# Nanobody design against a Xanthomonadaceae lipoprotein

Target lipoprotein: MGILILAFAVSACAHSTVKPLIDTRPAVNVQELEGRFRFPKCVVSVPLTQDQAIASAGSVGAPRINERQEWRELTEKIAPGDELRHVWCMPRRGRGGVDLVGLFRGKHLLAEVHTVFVD

Starting nanobody (numbered sequentially, not by an antibody scheme): EVQLVESGGGLVQPGGSLRLSCAASGSIARAYILAWYRQAPGKGRELVAGINPLDGEIYADSVKGRFTISRDNAKNTLYLQMNSLRPEDTAVYYCAFYGPGGGNRRLKGYWGQGTLVTVSS

All structures and binding effects described here were computed, not measured.

## 1. L54I

Predicted affinity after L54I was maintained relative to the starting design, which remained the current lead. This CDR2 residue kept its contact with the target's P20 and traded V60 and H86 for I22. Either branched hydrophobic side chain apparently found enough surface here.

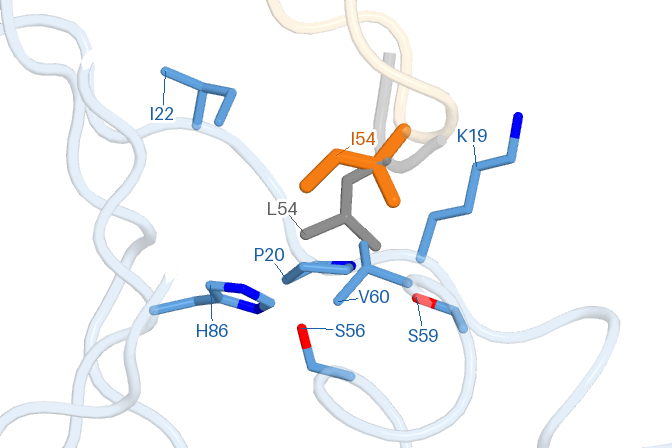
L54I near target P20, I22, V60 and H86, with the old side chain gray, the new one orange and target residues blue. In every panel, a dashed line is a polar contact in that particular model; the description keeps to bonds found in a majority of the models.

## 2. Y98S

Put simply, Y98S was predicted to make the binder stick far less tightly. The CDR3 tyrosine had rested against the target's V118, and the mutant could not be placed reliably. Serine was probably too small to replace the ring's packing.

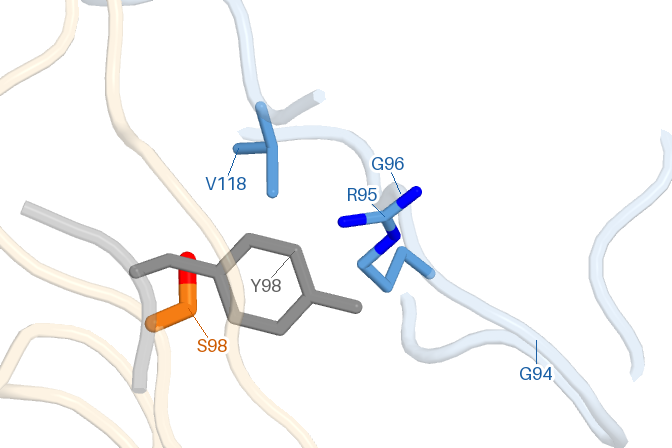
Y98S beside target G94 and V118.

## 3. Y98E/R106Y

The Y98E/R106Y mutant was judged far worse than the current lead in predicted binding. In CDR3, Y98 had covered the target's V118 and R106 had formed a salt bridge with its D119. Putting a charge beside valine and removing a charge pair could each have hurt, but no dependable model of the complex emerged, and the swaps could not be separated.

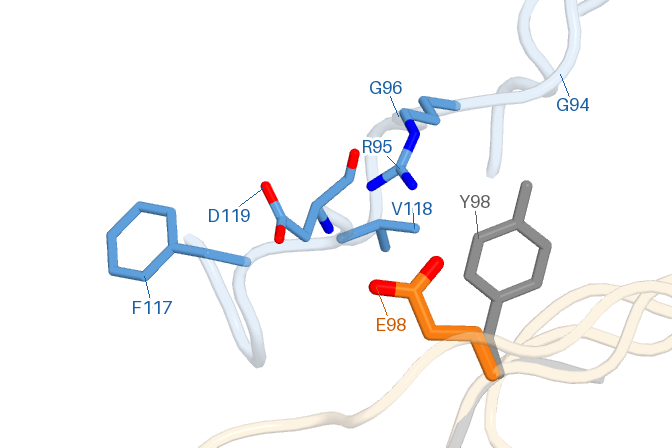
Y98E near target V118 and D119, with the mutant laid onto the earlier design's pose.

## 4. I58W

With I58W, the modelled binder gripped the target less well. In CDR2, isoleucine had spanned the target's strand residues K41, V43, W88, C89 and M90. Tryptophan lost V43 and C89, and the backbone hydrogen bond from binder L47 to target R92 disappeared, suggesting that the bulky ring fitted poorly.

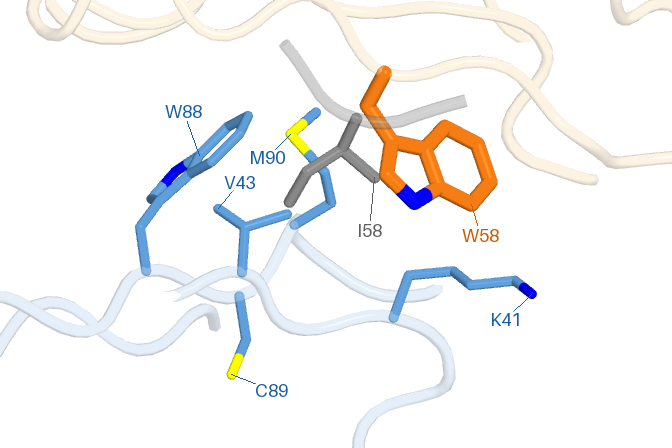
I58W among target K41, V43, W88, C89 and M90.

## 5. I58L

Computed affinity held steady with I58L, and the swap was not kept. Leucine gave up the target's C89 but retained K41, V43, W88 and M90. A branched side chain of the same size seemed sufficient, and the C89 contact dispensable.

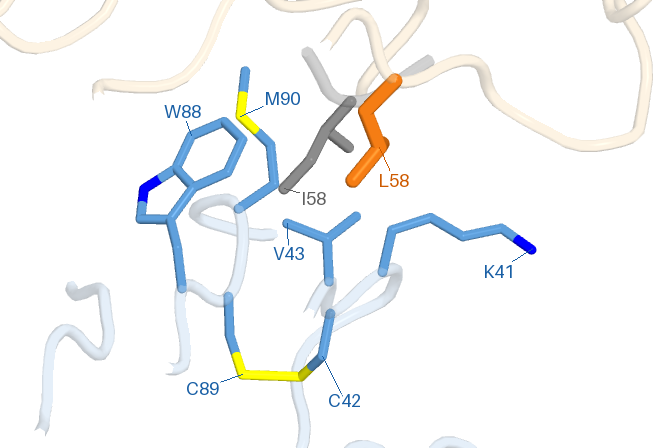
I58L among target K41, V43, W88, C89 and M90.

## 6. I33Y/G109P

I33Y/G109P was predicted to make the binder stick more tightly, and it became the current lead. In CDR1, tyrosine preserved isoleucine's contacts with the target's W88 and M90 and added a hydrogen bond to D99. In CDR3, proline grazed the target's G94 and D119, where glycine had made no lasting contact. The new hydrogen bond or a stiffer loop may have helped; neither swap was tested alone.

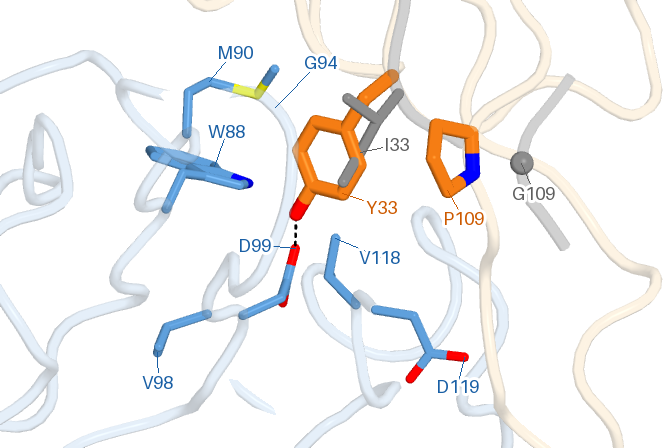
I33Y/G109P with target W88, M90, G94, D99 and D119.

## 7. Y32I

The Y32I mutant was judged better in predicted binding and took over as the current lead. Both side chains at this CDR1 position lay against V60 on a target helix. Isoleucine is a reasonable partner for valine, but the unchanged contacts did not explain the gain.

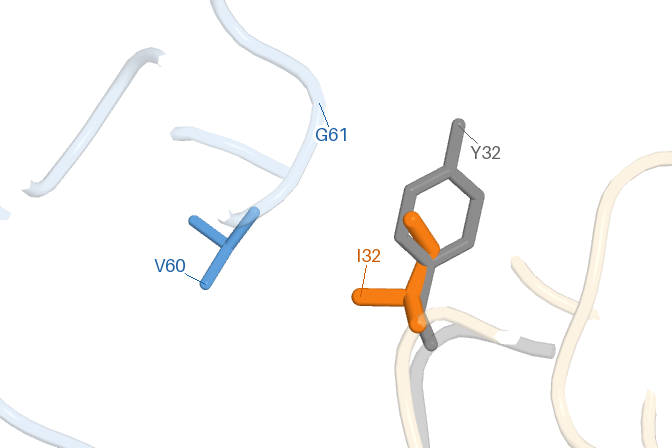
Y32I next to target V60 and G61.

## 8. Y33R/Y59F

With Y33R/Y59F, the predicted grip weakened. Arginine replaced tyrosine's hydrogen bond to the target's D99 with a salt bridge and bonded to the backbone of C89 and V98, but lost V118. CDR2 position 59 only brushed the target's K41, before and after. The added polar contacts did not yield a better mutant, though the loss could not be assigned to either swap.

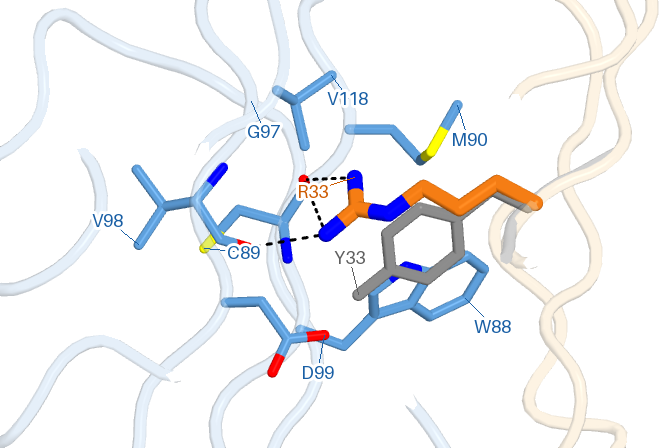
Y33R with target C89, V98, D99 and V118.

## 9. R105F

Predicted affinity decreased following R105F. The CDR3 arginine had formed a salt bridge with the target's E70 while lying against the like-charged R68. Phenylalanine kept the backbone hydrogen bond to target F117 and touched A62, but left R68 and E70. The salt bridge appeared to be worth more than relief from the nearby positive charge.

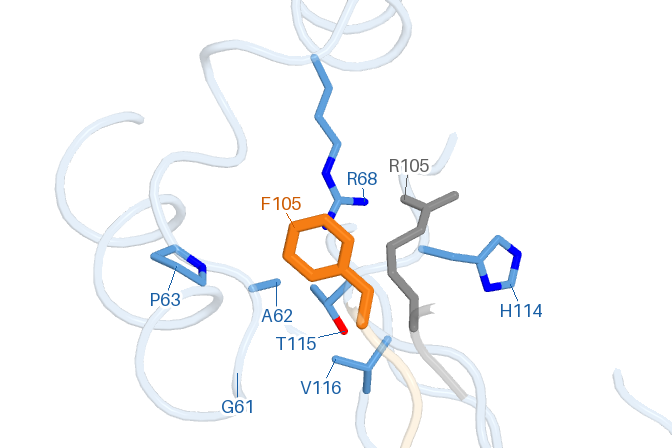
R105F near target A62, R68 and V116.

## 10. Y33V

Y33V was expected to make the binder stick less tightly. Valine still met the target's W88 and M90 but reached neither D99 nor V118. This suggested that tyrosine's length and hydrogen bond mattered in the current lead.

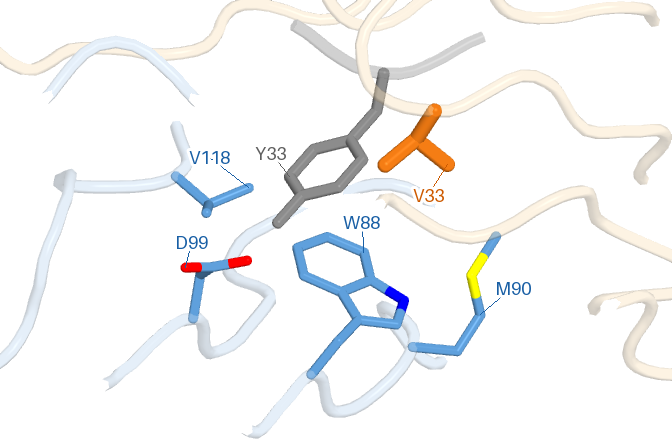
Y33V with target W88, M90, D99 and V118.

## 11. R105Y/R106S

The R105Y/R106S mutant was judged far worse in computed binding. Y105 retained only the backbone hydrogen bond to the target's F117, and S106 scarcely reached that residue. The salt bridges from R105 to target E70 and from R106 to target D119 were both gone, which plausibly cost more than losing the first alone.

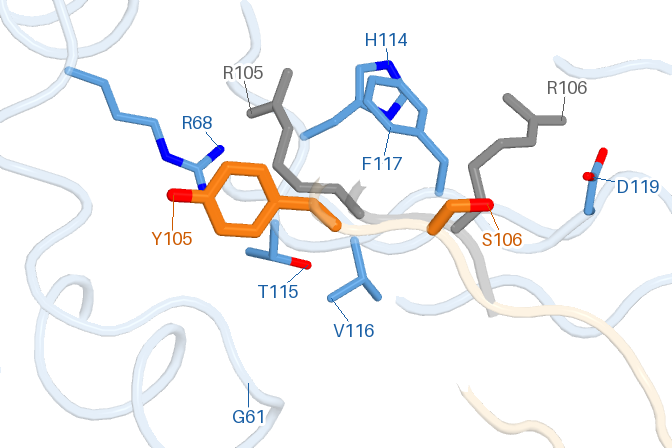
R105Y/R106S near target R68, F117 and D119.

## 12. I58M

With I58M, the modelled grip became far weaker. Methionine touched the target's W88 and M90 but let go of K41 and V43, and binder L47 lost its packing and backbone bond with target R92. Tryptophan had also lost V43 and that bond, whereas leucine had kept them, so a compact, branched shape seemed to matter more than hydrophobicity alone.

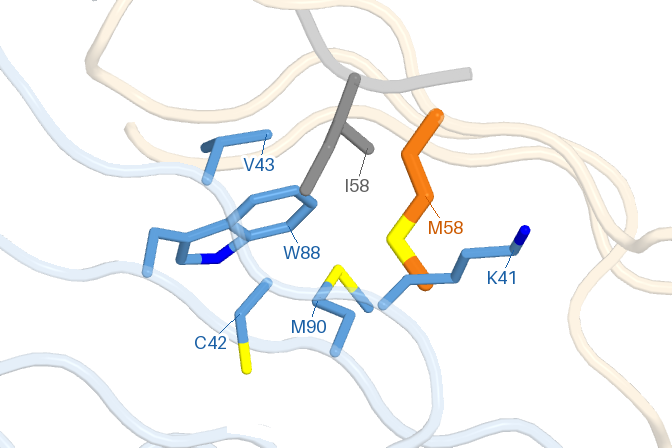
I58M among target K41, V43, W88 and M90.

## 13. R105P

Predicted affinity fell sharply following R105P. Proline contacted the target's V116 and preserved the backbone bond to F117, but lost R68 and the E70 salt bridge, as the aromatic replacements had. Its rigid ring may also have strained CDR3.

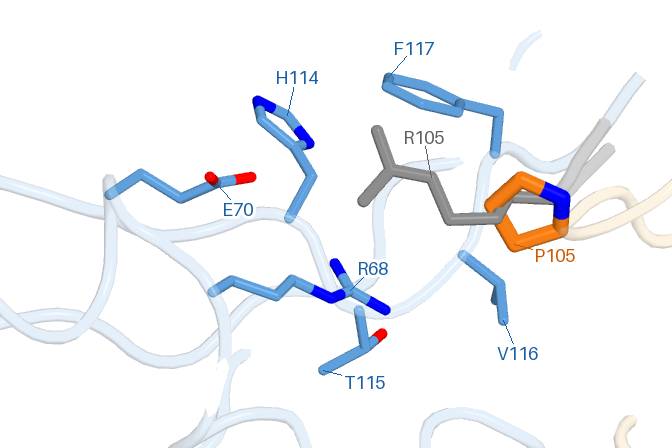
R105P with target R68, E70, V116 and F117.

## 14. Y33F

Y33F was predicted to make the binder stick far less tightly. Without the hydroxyl, the ring stayed on the target's W88 and M90 but lost D99 and V118. Binder framework residues Y37 and L47 also lost hydrogen bonds to the backbone of target P91 and R92. The bond to D99 therefore seemed to help seat the wider interface, and losing those framework bonds may explain why phenylalanine fared worse than valine.

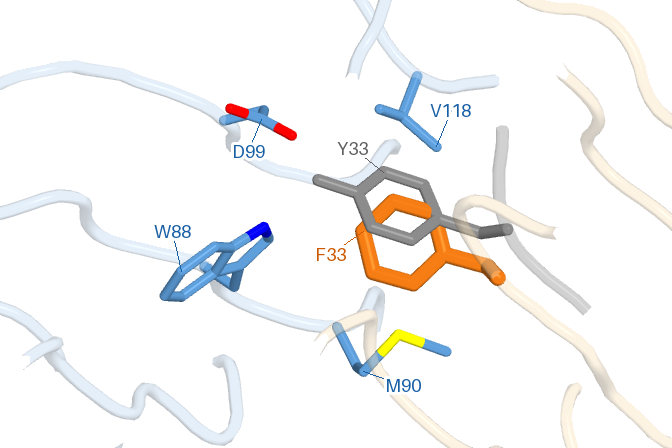
Y33F with target W88, M90, D99 and V118.

## 15. G50L

The G50L mutant was judged far worse in predicted binding. The CDR2 glycine had made no consistent contact, and leucine only skimmed the target's P91. Meanwhile binder Y33 lost target M90, and binder L47 lost target R92. The added bulk probably crowded its neighbors out of position.

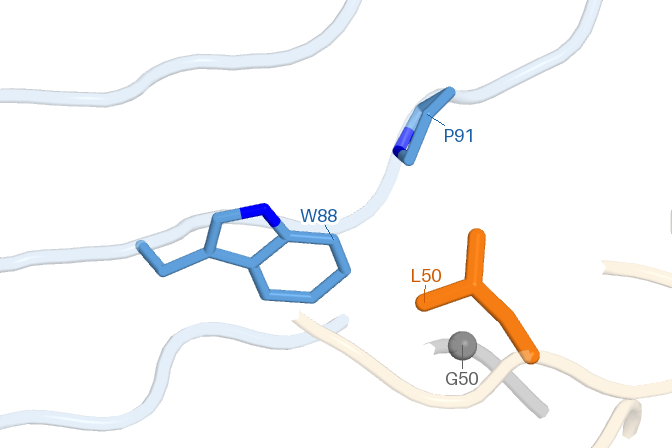
G50L near target W88 and P91.

## 16. E57Y

With E57Y, the binder was expected to grip less well. This CDR2 position went from a faint contact with the target's I22 to equally faint ones with V43 and W88. Those marginal contacts did not account for the decline.

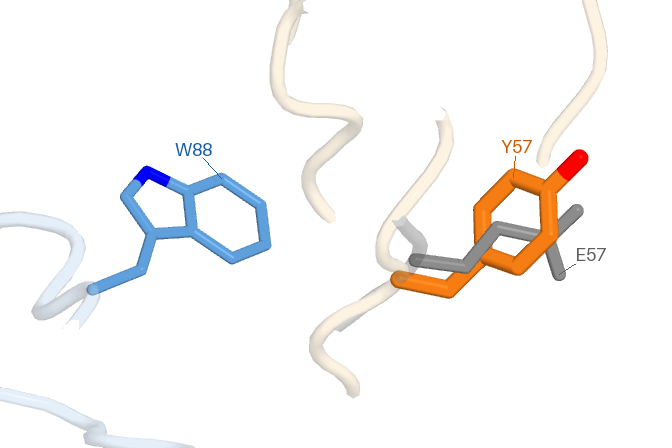
E57Y beside target W88.

## 17. G56V

Computed affinity increased following G56V, and this mutant became the current lead. Glycine had offered no stable contact from CDR2, whereas valine settled against the target's I22 and W88. Binder Y33 and N52 gave up W88, and binder L54 took up target V60 as P53 left it. Covering the hydrophobic surface at I22 and W88 likely outweighed the losses.

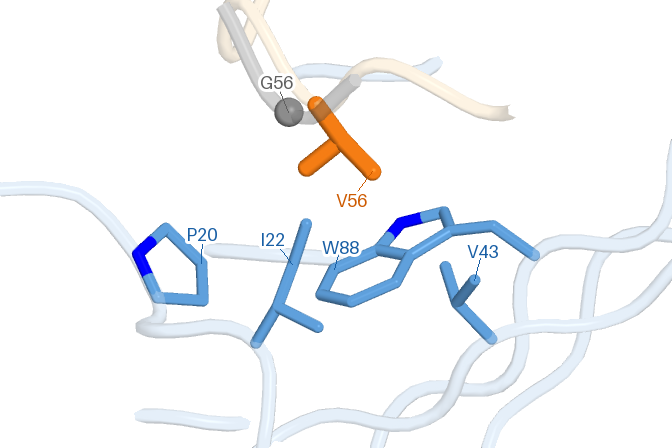
G56V with target P20, I22, V43 and W88.

## 18. Y59W/Y98I

Y59W/Y98I was predicted to make the binder stick far less tightly. Position 59 remained at the fringe of the target's K41. I98 kept target V118 but lost tyrosine's contact with D119 and its hydrogen bond to the G94 backbone. That made Y98I the likelier cause, in line with the earlier swaps there, although it was not isolated.

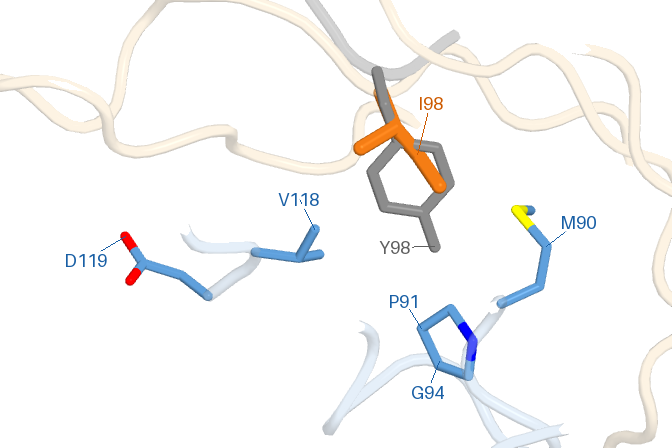
Y98I with target G94, V118 and D119.

## The final design

The best design carried Y32I/I33Y/G56V/G109P. Its predicted binding was far better than that of the starting nanobody, and its interface was modelled with confidence.

Final sequence: EVQLVESGGGLVQPGGSLRLSCAASGSIARAIYLAWYRQAPGKGRELVAGINPLDVEIYADSVKGRFTISRDNAKNTLYLQMNSLRPEDTAVYYCAFYGPGGGNRRLKPYWGQGTLVTVSS

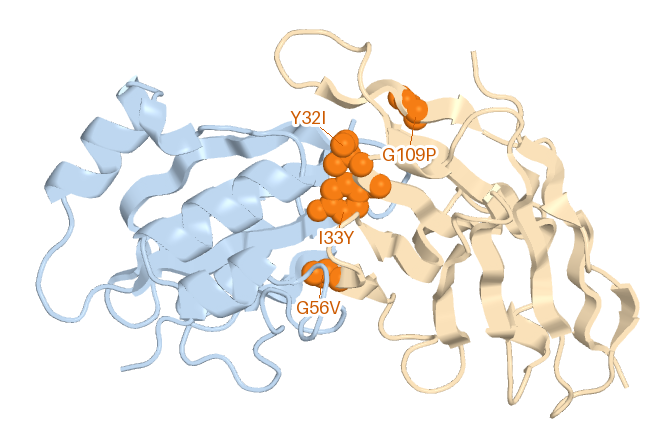
The final complex, with the target pale blue, the binder pale orange and side chains that differ from the start as orange spheres.

## What the predictions favor

The predictions favored hydrophobic side chains of moderate size in CDR1 and CDR2: isoleucine at binder position 32 against target V60, leucine or isoleucine at 54 against P20, valine at 56 against I22 and W88, and isoleucine or leucine at 58 across K41, V43, W88 and M90.

They also favored tyrosines that both pack and hydrogen bond, at binder position 33 for target D99 and at 98 for V118 and the G94 backbone. Arginine at 105 suited the target's E70 despite nearby R68. Binder R106 and P109 were retained, but their individual value remained untested.

The backbone bonds from binder L47 to target R92, and from R105 and L107 to target F117, are worth preserving; several mutants with weaker predicted binding lost the first. The models argued against bulk at binder position 50, tryptophan or methionine at 58, tyrosine at 57, and replacing Y33, Y98 or R105.